# Reading a nanobody's interface, one swap at a time

## The target and its site

Our target is a bacterial DNA-binding protein, possibly just one domain of it. Here is its sequence: MNQEVLDNLQLAERWKLIGTQTAIAKRFQRLRALPKSNPRHLKAFKIGNQARYRLLDIMEYEDRNAQRSRRTIGSNQASR

Our binder is a nanobody, a single antibody domain of 112 residues, numbered straight along the chain. It begins as: EVQLVESGGGLVQAGGSLRLSCVASGIIIRSSAMAWYRQPPGNERDWVATIYKDMTAYADSVKGRFTVSRDNAKNTLYLQMNSLEPEDTATYYCWDYNSRIWGQGTLVTVSS

The two are predicted to dock like this:
Amino acid sequence: MNQEVLDNLQLAERWKLIGTQTAIAKRFQRLRALPKSNPRHLKAFKIGNQARYRLLDIMEYEDRNAQRSRRTIGSNQASR
Amino acid sequence: EVQLVESGGGLVQAGGSLRLSCVASGIIIRSSAMAWYRQPPGNERDWVATIYKDMTAYADSVKGRFTVSRDNAKNTLYLQMNSLEPEDTATYYCWDYNSRIWGQGTLVTVSS
Repeated sequence: MNQEVLDNLQLAERWKLIGTQTAIAKRFQRLRALPKSNPRHLKAFKIGNQARYRLLDIMEYEDRNAQRSRRTIGSNQASR
Repeated sequence: EVQLVESGGGLVQAGGSLRLSCVASGIIIRSSAMAWYRQPPGNERDWVATIYKDMTAYADSVKGRFTVSRDNAKNTLYLQMNSLEPEDTATYYCWDYNSRIWGQGTLVTVSS
């Protein structure tokens, strides 16, 4: 089953990250190196030496981490 | 049994708009990852858009022109297509990642 796949540049664009390509790549490398039990662990695979990200894995990452941020923001905004 | 039924296709002039629908039965789309794909005549099926919870993603060729959404009460997935181009001509398919079921497709033809 094929899933849509992002590279580092596409993921940085999706997350609107600001910084040099080198700094962004190091940030992703640190996230990939986190233990799999850590909710900030960035799941990836490789084609040659280059990290790649399956779209659904990225969306699950976003849900896992946005739910924590959203719950905090929602509490500050009252019950909306 | 899971079924996905696409509708809303037709003939439209370039620059026009269409909204496609995909009515799901046998699944609850609120918690599913779902996608739109399209198959231009004589070509492979290409990814168009994916929606999962509040998150969406689009192929570069449709960004800014197409919007995927859903109505959980009607268990229906939508694709709003604006600024249509002849290159958007294709059969459009709805896909559910969990059940791995395709719909039957709906034909969109964009004329110059």

Look at the target's surface first. Leu55, Leu56 and Met59 make a greasy strip on a helix. Acidic Glu60, Glu62 and Asp63 lie next to it, loop residue Glu4 adds another negative charge, and Arg14 offers a positive one. The binder covers this mostly with its second CDR, residues 50 to 57, helped by Tyr97 in the third CDR. Ala33, Tyr37 and Trp47 fill in around them.

Every structure and every binding effect below is calculated; none has been measured. Each variant is compared with the best design so far, which at the outset is the starting design.

## 1. T50W and R100V

What are T50W and R100V, made together, likely to do to binding? The binder's Thr50 sits against the target's Leu55 and Met59, while its Arg100 has no steady partner.

They likely diminish it, and by a large margin in the prediction. The model can't place this variant dependably, so there are no new contacts to trust. Perhaps tryptophan is simply too large for the space threonine fills. The starting design remains the best design so far.

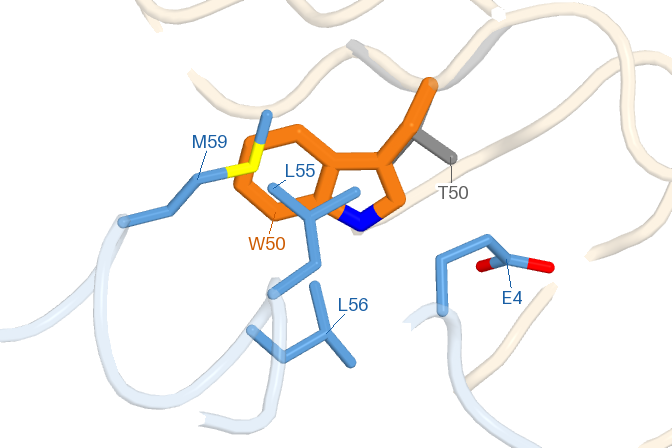
The binder's T50W swap, laid onto the earlier design's pose, with the old side chain gray, the new one orange and the target's Leu55, Leu56, Met59 and Glu4 blue. The close-ups each come from a single predicted structure, whose polar contacts are dashed; only those that persist from model to model count as bonds in the text.

## 2. K53E and T56Y

How should the variant with K53E and T56Y rank against the best design so far? Binder Lys53 forms a salt bridge with the target's Asp63. Binder Thr56 reaches the target's Arg14 through a backbone hydrogen bond.

Far below it, by prediction, and again without a reliable pose. Glutamate at 53 would turn an attraction to Asp63 into a repulsion, which is a likely part of the trouble, though T56Y could share the blame. Neither swap is kept.

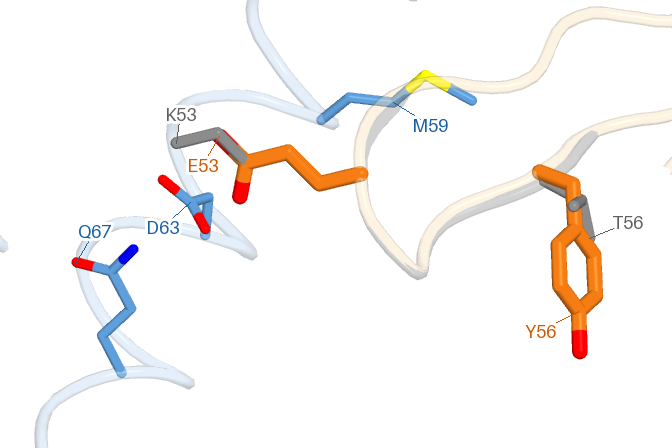
K53E and T56Y in the binder, laid onto the earlier design's pose, near the target's Met59, Asp63 and Gln67.

## 3. K53I, Y97F and R100S

Do K53I, Y97F and R100S together make this a weaker binder? Lys53 still holds its salt bridge with target Asp63. The binder's Tyr97 hydrogen-bonds to target Glu4 and lies against target Leu56. Arg100 touches nothing steadily.

Yes, much weaker, the prediction says, with no trustworthy interface to inspect. Isoleucine has no charge for Asp63 and phenylalanine has no hydroxyl for Glu4, so the variant probably suffers from lost polar partners. Three swaps at once leave the shares unknown, and the starting design stays in place.

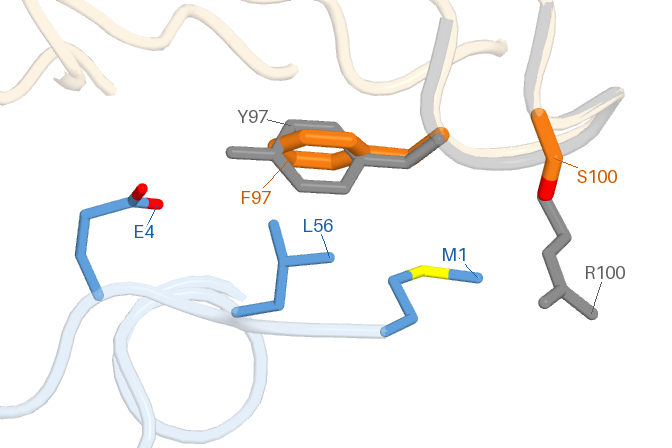
Y97F and R100S in the binder, laid onto the earlier design's pose, with the target's Met1, Glu4 and Leu56.

## 4. A57S and Y97K

If we introduce A57S and Y97K, does binding go down? Binder Ala57 rests on target Leu55, and Tyr97 has the two roles we have just met, at Glu4 and Leu56.

It drops a long way in the prediction, and the pose is too uncertain to read. Lysine might seem attractive beside an acidic Glu4, but it lacks the aromatic ring that covers Leu56, and that may matter more. A57S is not tested separately. Neither swap carries forward.

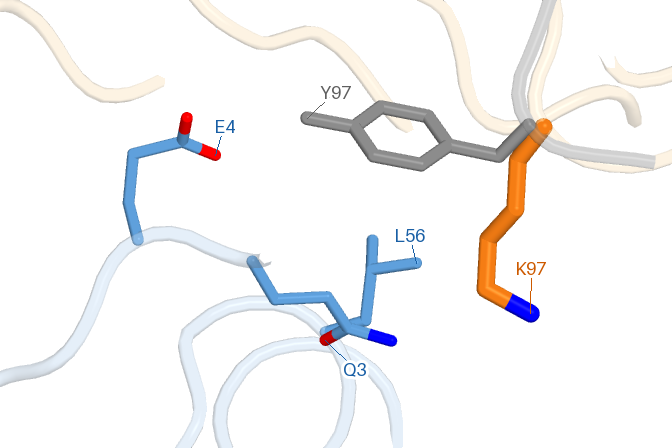
The binder's Y97K swap, laid onto the earlier design's pose, beside the target's Gln3, Glu4 and Leu56.

## 5. A57M and Y97S

What is the pair A57M and Y97S likely to do to binding? The old residues are the same two: Ala57 against the target's Leu55, Tyr97 at Glu4 and Leu56.

It likely diminishes it, with a large predicted loss and no interface we can rely on. Serine keeps a hydroxyl but is far smaller than tyrosine, so it probably leaves Leu56 uncovered. Methionine at 57 is also much bulkier than alanine, and we can't separate the two effects. The starting design still leads.

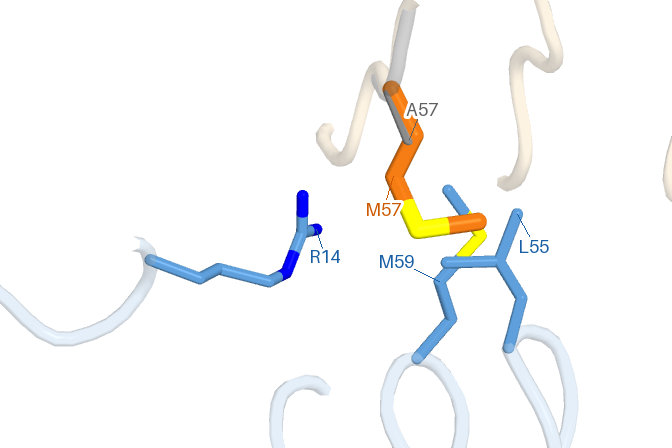
The binder's A57M swap, laid onto the earlier design's pose, near the target's Arg14, Leu55 and Met59.

## 6. Y52A and Y97L

How should the variant with Y52A and Y97L rank against the best design so far? Binder Tyr52 lies over target Met59 and Glu60, and Tyr97 is still at Glu4 and Leu56.

Far below, as computed, with no dependable contacts to report. Leucine at 97 stays greasy but can't make a side-chain hydrogen bond to Glu4, a plausible cost. Alanine at 52 also gives up most of a large side chain, so the blame stays shared. Both swaps are dropped.

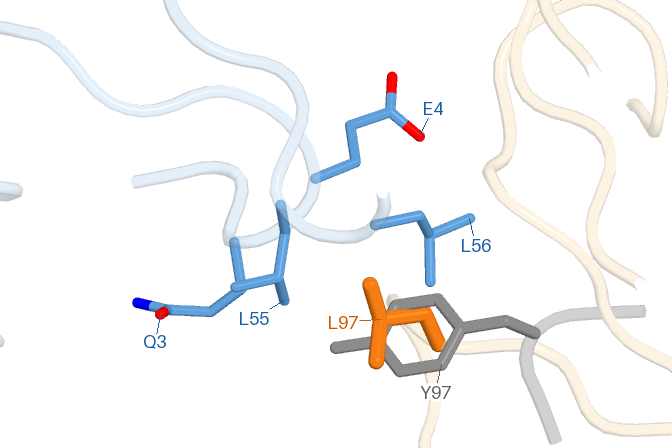
The binder's Y97L swap near the target's Gln3, Glu4, Leu55 and Leu56.

## 7. T50I, T56S and R100K

Do T50I, T56S and R100K make this a weaker binder? Thr50 touches target Leu55 and Met59, Thr56 gives its backbone hydrogen bond to target Arg14, and Arg100 has no steady contact.

No, predicted binding is about unchanged, and this time we can read the interface. Ile50 now meets the target's Leu56 and Met59. Ser56 loses the Arg14 bond and only grazes Met59, while Lys100 still finds no partner. Elsewhere, Tyr52 gains Leu56 and Asp60 gains a hydrogen bond to Gln3, but Met55 loses Glu62 and Ala57 loses Leu55. Gains and losses seem to offset each other. With no advantage, the variant isn't adopted.

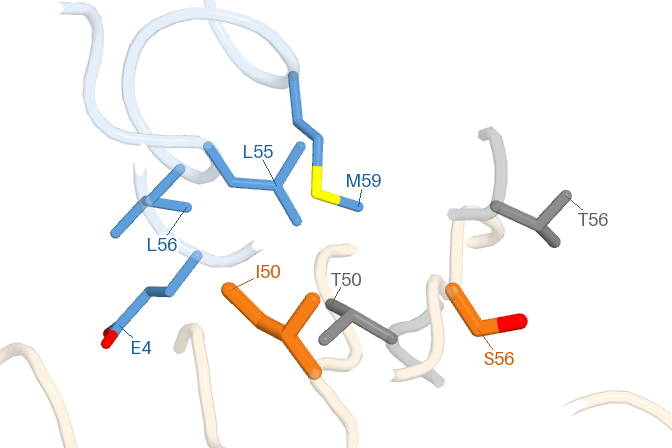
T50I and T56S in the binder, with the target's Glu4, Leu55, Leu56 and Met59.

## 8. T50Q and R100F

If we introduce T50Q and R100F, does binding go down? We are still working from the starting design, so Thr50 is against target Leu55 and Met59, and Arg100 is unattached.

Yes, the model expects a steep drop and gives no pose worth interpreting. Glutamine brings a larger polar group to a greasy patch, which may be unfavorable. Phenylalanine at 100 arrives at the same time, so that remains a suspicion. The best design so far doesn't change.

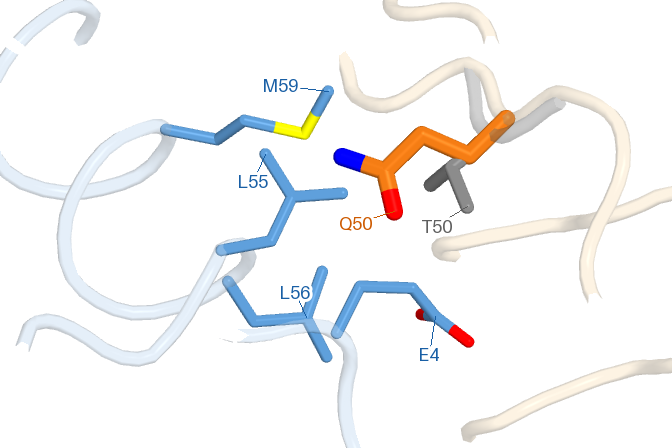
The binder's T50Q swap, laid onto the earlier design's pose, with the target's Glu4, Leu55, Leu56 and Met59.

## 9. T50L and R100V

What are T50L and R100V likely to do to binding? The same two binder residues change, Thr50 on Leu55 and Met59 and the unattached Arg100, but now position 50 receives a greasy side chain of moderate size.

They likely diminish it: the prediction is worse, though not drastically so, and the pose is again unreliable. Leucine's chemistry should suit Leu55 and Met59, so the contacts don't explain this result. R100V could be the costly partner, but nothing here isolates it. Neither swap is kept.

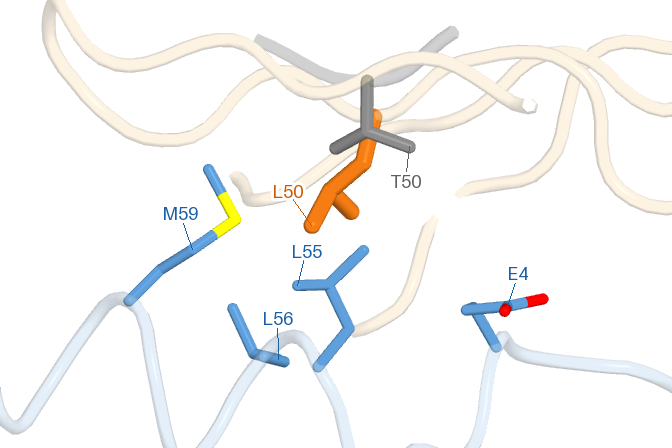
The binder's T50L swap near the target's Glu4, Leu55, Leu56 and Met59.

## 10. S32R and M55I

How should the variant with S32R and M55I rank against the best design so far? Binder Ser32 has no steady contact. Binder Met55 lies against target Met59, Glu62 and Asp63.

Above it, in the prediction. Arg32 still has no steady partner, and Ile55 meets the same three target residues as methionine did. Thr50 even loses its contact with Leu55. The contact picture therefore doesn't explain the gain, and we can't assign it to either swap. Both are carried forward in the new best design so far.

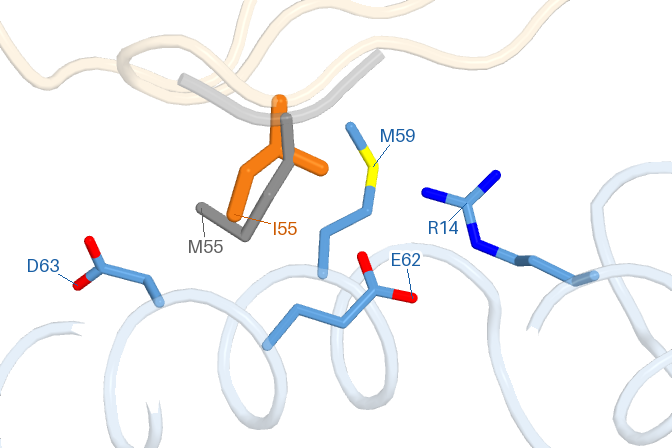
The binder's M55I swap beside the target's Arg14, Met59, Glu62 and Asp63.

## 11. W95T and N98L

Do W95T and N98L, added to Arg32 and Ile55, make this a weaker binder? Neither Trp95 nor Asn98 has a steady contact with the target.

No, a stronger one, by prediction. Thr95 remains without a partner, but Leu98 now rests on the target's Leu56. Tyr97 adds contact with Glu4, and Arg100 forms a salt bridge with that same residue. A greasy leucine facing a greasy leucine is a likely contributor, although W95T came along too. Both swaps join the best design so far.

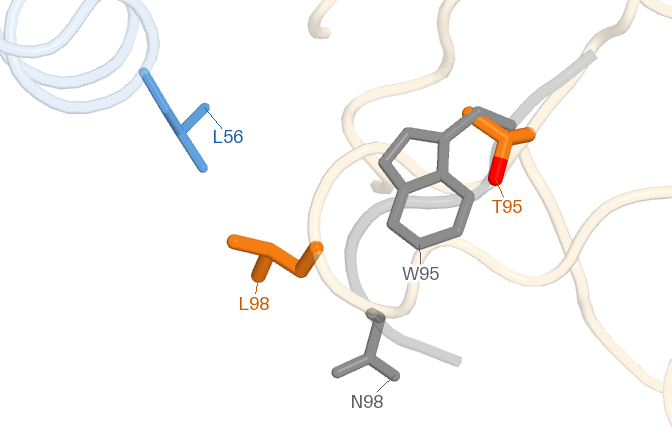
N98L and W95T in the binder, with the old binder laid onto the new pose, near the target's Leu56.

## 12. I55R and A57I

If we introduce I55R and A57I, does binding go down? Ile55 covers target Met59, Glu62 and Asp63, and Ala57 touches target Leu55.

Yes, it falls far in the prediction, with no pose to trust. Arginine near two acids sounds appealing, yet any attraction isn't enough to rescue this pair. One possible reason is size: isoleucine at 57 is much bulkier than alanine. The variant doesn't isolate that, and both swaps are left behind.

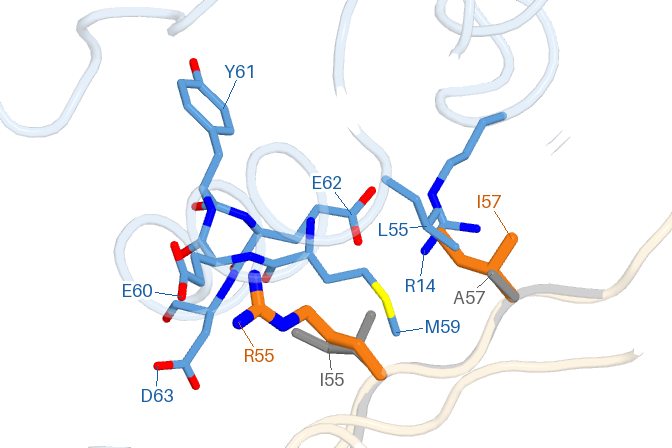
I55R and A57I in the binder, laid onto the earlier design's pose, with the target's Arg14, Leu55 and the stretch from Met59 to Asp63.

## 13. Y52K, K53R and R100Y

What are Y52K, K53R and R100Y likely to do to binding? Tyr52 now covers target Met59, Glu60 and Asp63. Lys53 has its salt bridge with Asp63, and Arg100 has its newer one with Glu4.

They likely diminish it, with a large loss computed and no reliable interface. K53R preserves the positive charge, but R100Y removes one, so the lost attraction to Glu4 may contribute. Y52K may matter as well. The best design so far keeps all three original residues.

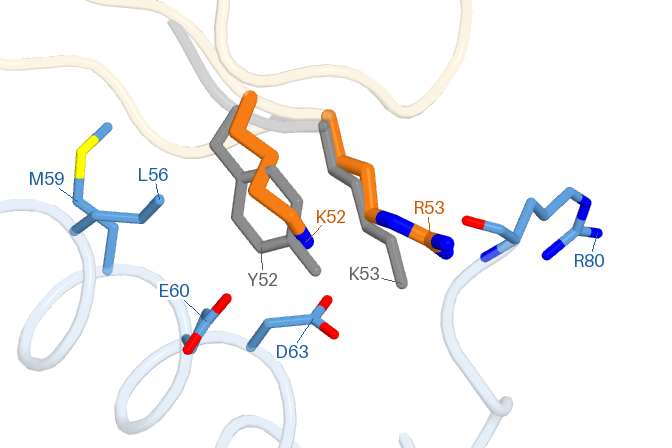
Y52K and K53R in the binder, laid onto the earlier design's pose, near the target's Leu56, Met59, Glu60, Asp63 and Arg80.

## 14. A59T and L98I

How should the variant with A59T and L98I rank against the best design so far? Binder Ala59 only brushes target Gln3, while Leu98 lies on target Leu56.

Below it, the model predicts, by a clear but not extreme step. Thr59 still just brushes Gln3, and Ile98 still covers Leu56. The one listed loss is Tyr52's contact with Asp63. That is thin evidence, so the contacts leave the result largely unexplained. Neither swap goes forward.

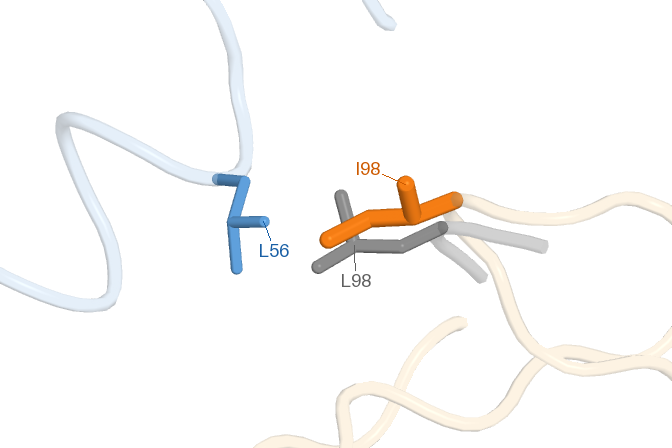
The binder's L98I swap against the target's Leu56.

## 15. Y97F and L98K

Do Y97F and L98K make this a weaker binder? Tyr97 hydrogen-bonds to target Glu4 and lies against both Glu4 and Leu56. Leu98 covers Leu56.

Yes, weaker, according to the prediction. Phe97 now sits on target Leu55 and Leu56, without the hydrogen bond or any contact with Glu4. Lys98 still reaches Leu56, while Asp60 loses Gln3. The ring survives but the hydroxyl doesn't, so the missing polar link is a reasonable suspect, with L98K unseparated. Tyr97 and Leu98 stay.

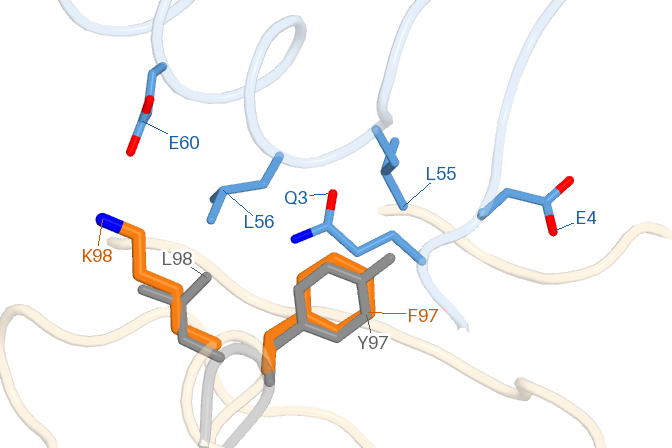
Y97F and L98K in the binder, with the target's Gln3, Glu4, Leu55, Leu56 and Glu60.

## 16. I28T, T50L and Y52L

If we introduce I28T, T50L and Y52L, does binding go down? Ile28 has no steady contact, Thr50 touches only target Met59, and Tyr52 covers Met59, Glu60 and Asp63.

No, it goes up in the prediction. Thr28 remains without a partner. Leu50 touches both Leu55 and Met59, and Leu52 keeps Met59 and Glu60 but gives up Asp63. Better greasy cover from Leu50 probably helps, though the three swaps aren't tested apart. All three enter the best design so far, alongside Arg32, Ile55, Thr95 and Leu98.

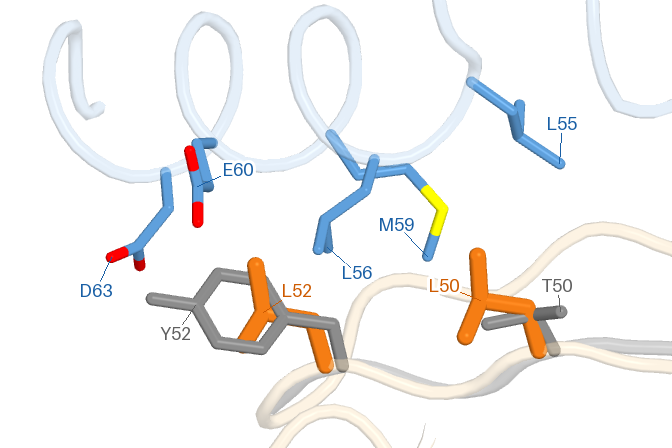
Y52L and T50L in the binder, with the target's Leu55, Leu56, Met59, Glu60 and Asp63.

## 17. L52F, Y97L and L98G

What are L52F, Y97L and L98G likely to do to binding? Leu52 covers target Met59 and Glu60, Tyr97 serves Glu4 and Leu56, and Leu98 adds to the cover on Leu56.

They likely diminish it, severely in the prediction, and the pose can't be relied on. Glycine has no side chain to cover Leu56, which is one likely loss among three simultaneous changes. None is retained.

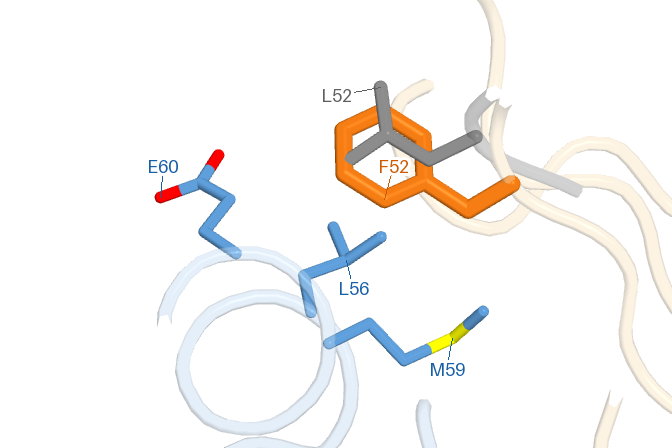
The binder's L52F swap near the target's Leu56, Met59 and Glu60.

## 18. T56Y, Y97T and R100F

How should the variant with T56Y, Y97T and R100F rank against the best design so far? Thr56 makes its backbone hydrogen bond to target Arg14, Tyr97 holds Glu4 and Leu56, and Arg100 now only skims Glu4.

Far below, as modelled, with no clear interface. Threonine at 97 has a hydroxyl but no aromatic ring, so it probably covers Leu56 poorly. The other two swaps may add to the damage. The design to beat is unchanged.

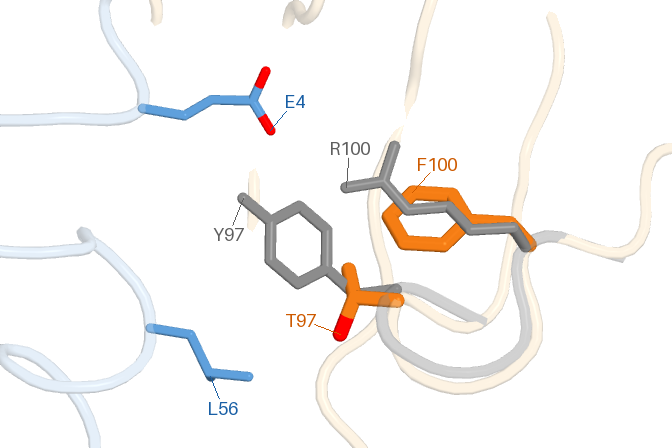
Y97T and R100F in the binder, laid onto the earlier design's pose, with the target's Glu4 and Leu56.

## 19. L52P and T56I

Do L52P and T56I make this a weaker binder? Leu52 lies on target Met59 and Glu60, and Thr56 still offers its backbone to Arg14.

Yes, far weaker in the prediction, and no contacts can be read with confidence. Proline is smaller than leucine and may cover less of Met59, but T56I changes alongside it. Both swaps are set aside.

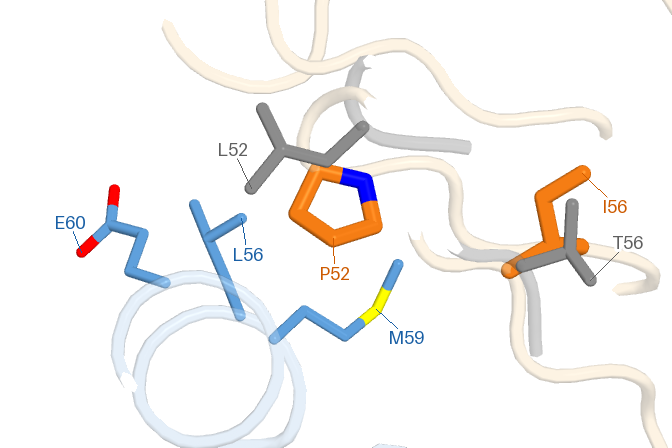
L52P and T56I in the binder, laid onto the earlier design's pose, near the target's Leu56, Met59 and Glu60.

## The design we end with

The overall best is the variant carrying I28T, S32R, T50L, Y52L, M55I, W95T and N98L. It is predicted to bind far better than the starting design, with a confidently modelled interface; whether it truly binds is unknown. Its sequence is: EVQLVESGGGLVQAGGSLRLSCVASGITIRSRAMAWYRQPPGNERDWVALILKDITAYADSVKGRFTVSRDNAKNTLYLQMNSLEPEDTATYYCTDYLSRIWGQGTLVTVSS

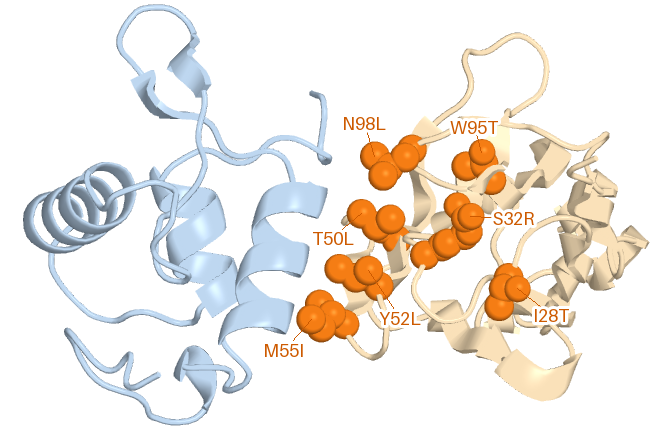
The whole final complex, target pale blue and binder pale orange, with the side chains that differ from the start shown as orange spheres.

## What this target wants from a binder

The predictions favor a greasy surface over Leu55, Leu56 and Met59, edged with well-placed polar groups. At binder positions 50, 52 and 55, they favor leucine, leucine and isoleucine. Tryptophan or glutamine at 50 appears only in losing variants, as do alanine, lysine, phenylalanine or proline at 52 and arginine at 55. Leucine at 50 also loses once, beside R100V, so its benefit may depend on its company.

Position 97 gives the most consistent lesson: every replacement of tyrosine comes with a predicted loss. It seems to need both the ring for Leu56 and the hydroxyl for Glu4. Next door, leucine at 98 is favored over isoleucine, lysine and glycine.

Lysine at 53 suits acidic Asp63, and even arginine fails there, in company. Small alanine at 57 is the safer choice, since serine, methionine and isoleucine all sit in losing variants. At 56, threonine is favored over tyrosine and isoleucine, while serine appears in a variant that holds level. Arginine at 100 looks worth keeping, with lysine the only replacement that avoids a loss.

Most of these swaps were made in groups, so treat each lesson as a lean, not a proof. What the predictions advise against is bulk at 57, negative charge at 53, and anything at 97 that lacks either half of tyrosine's chemistry.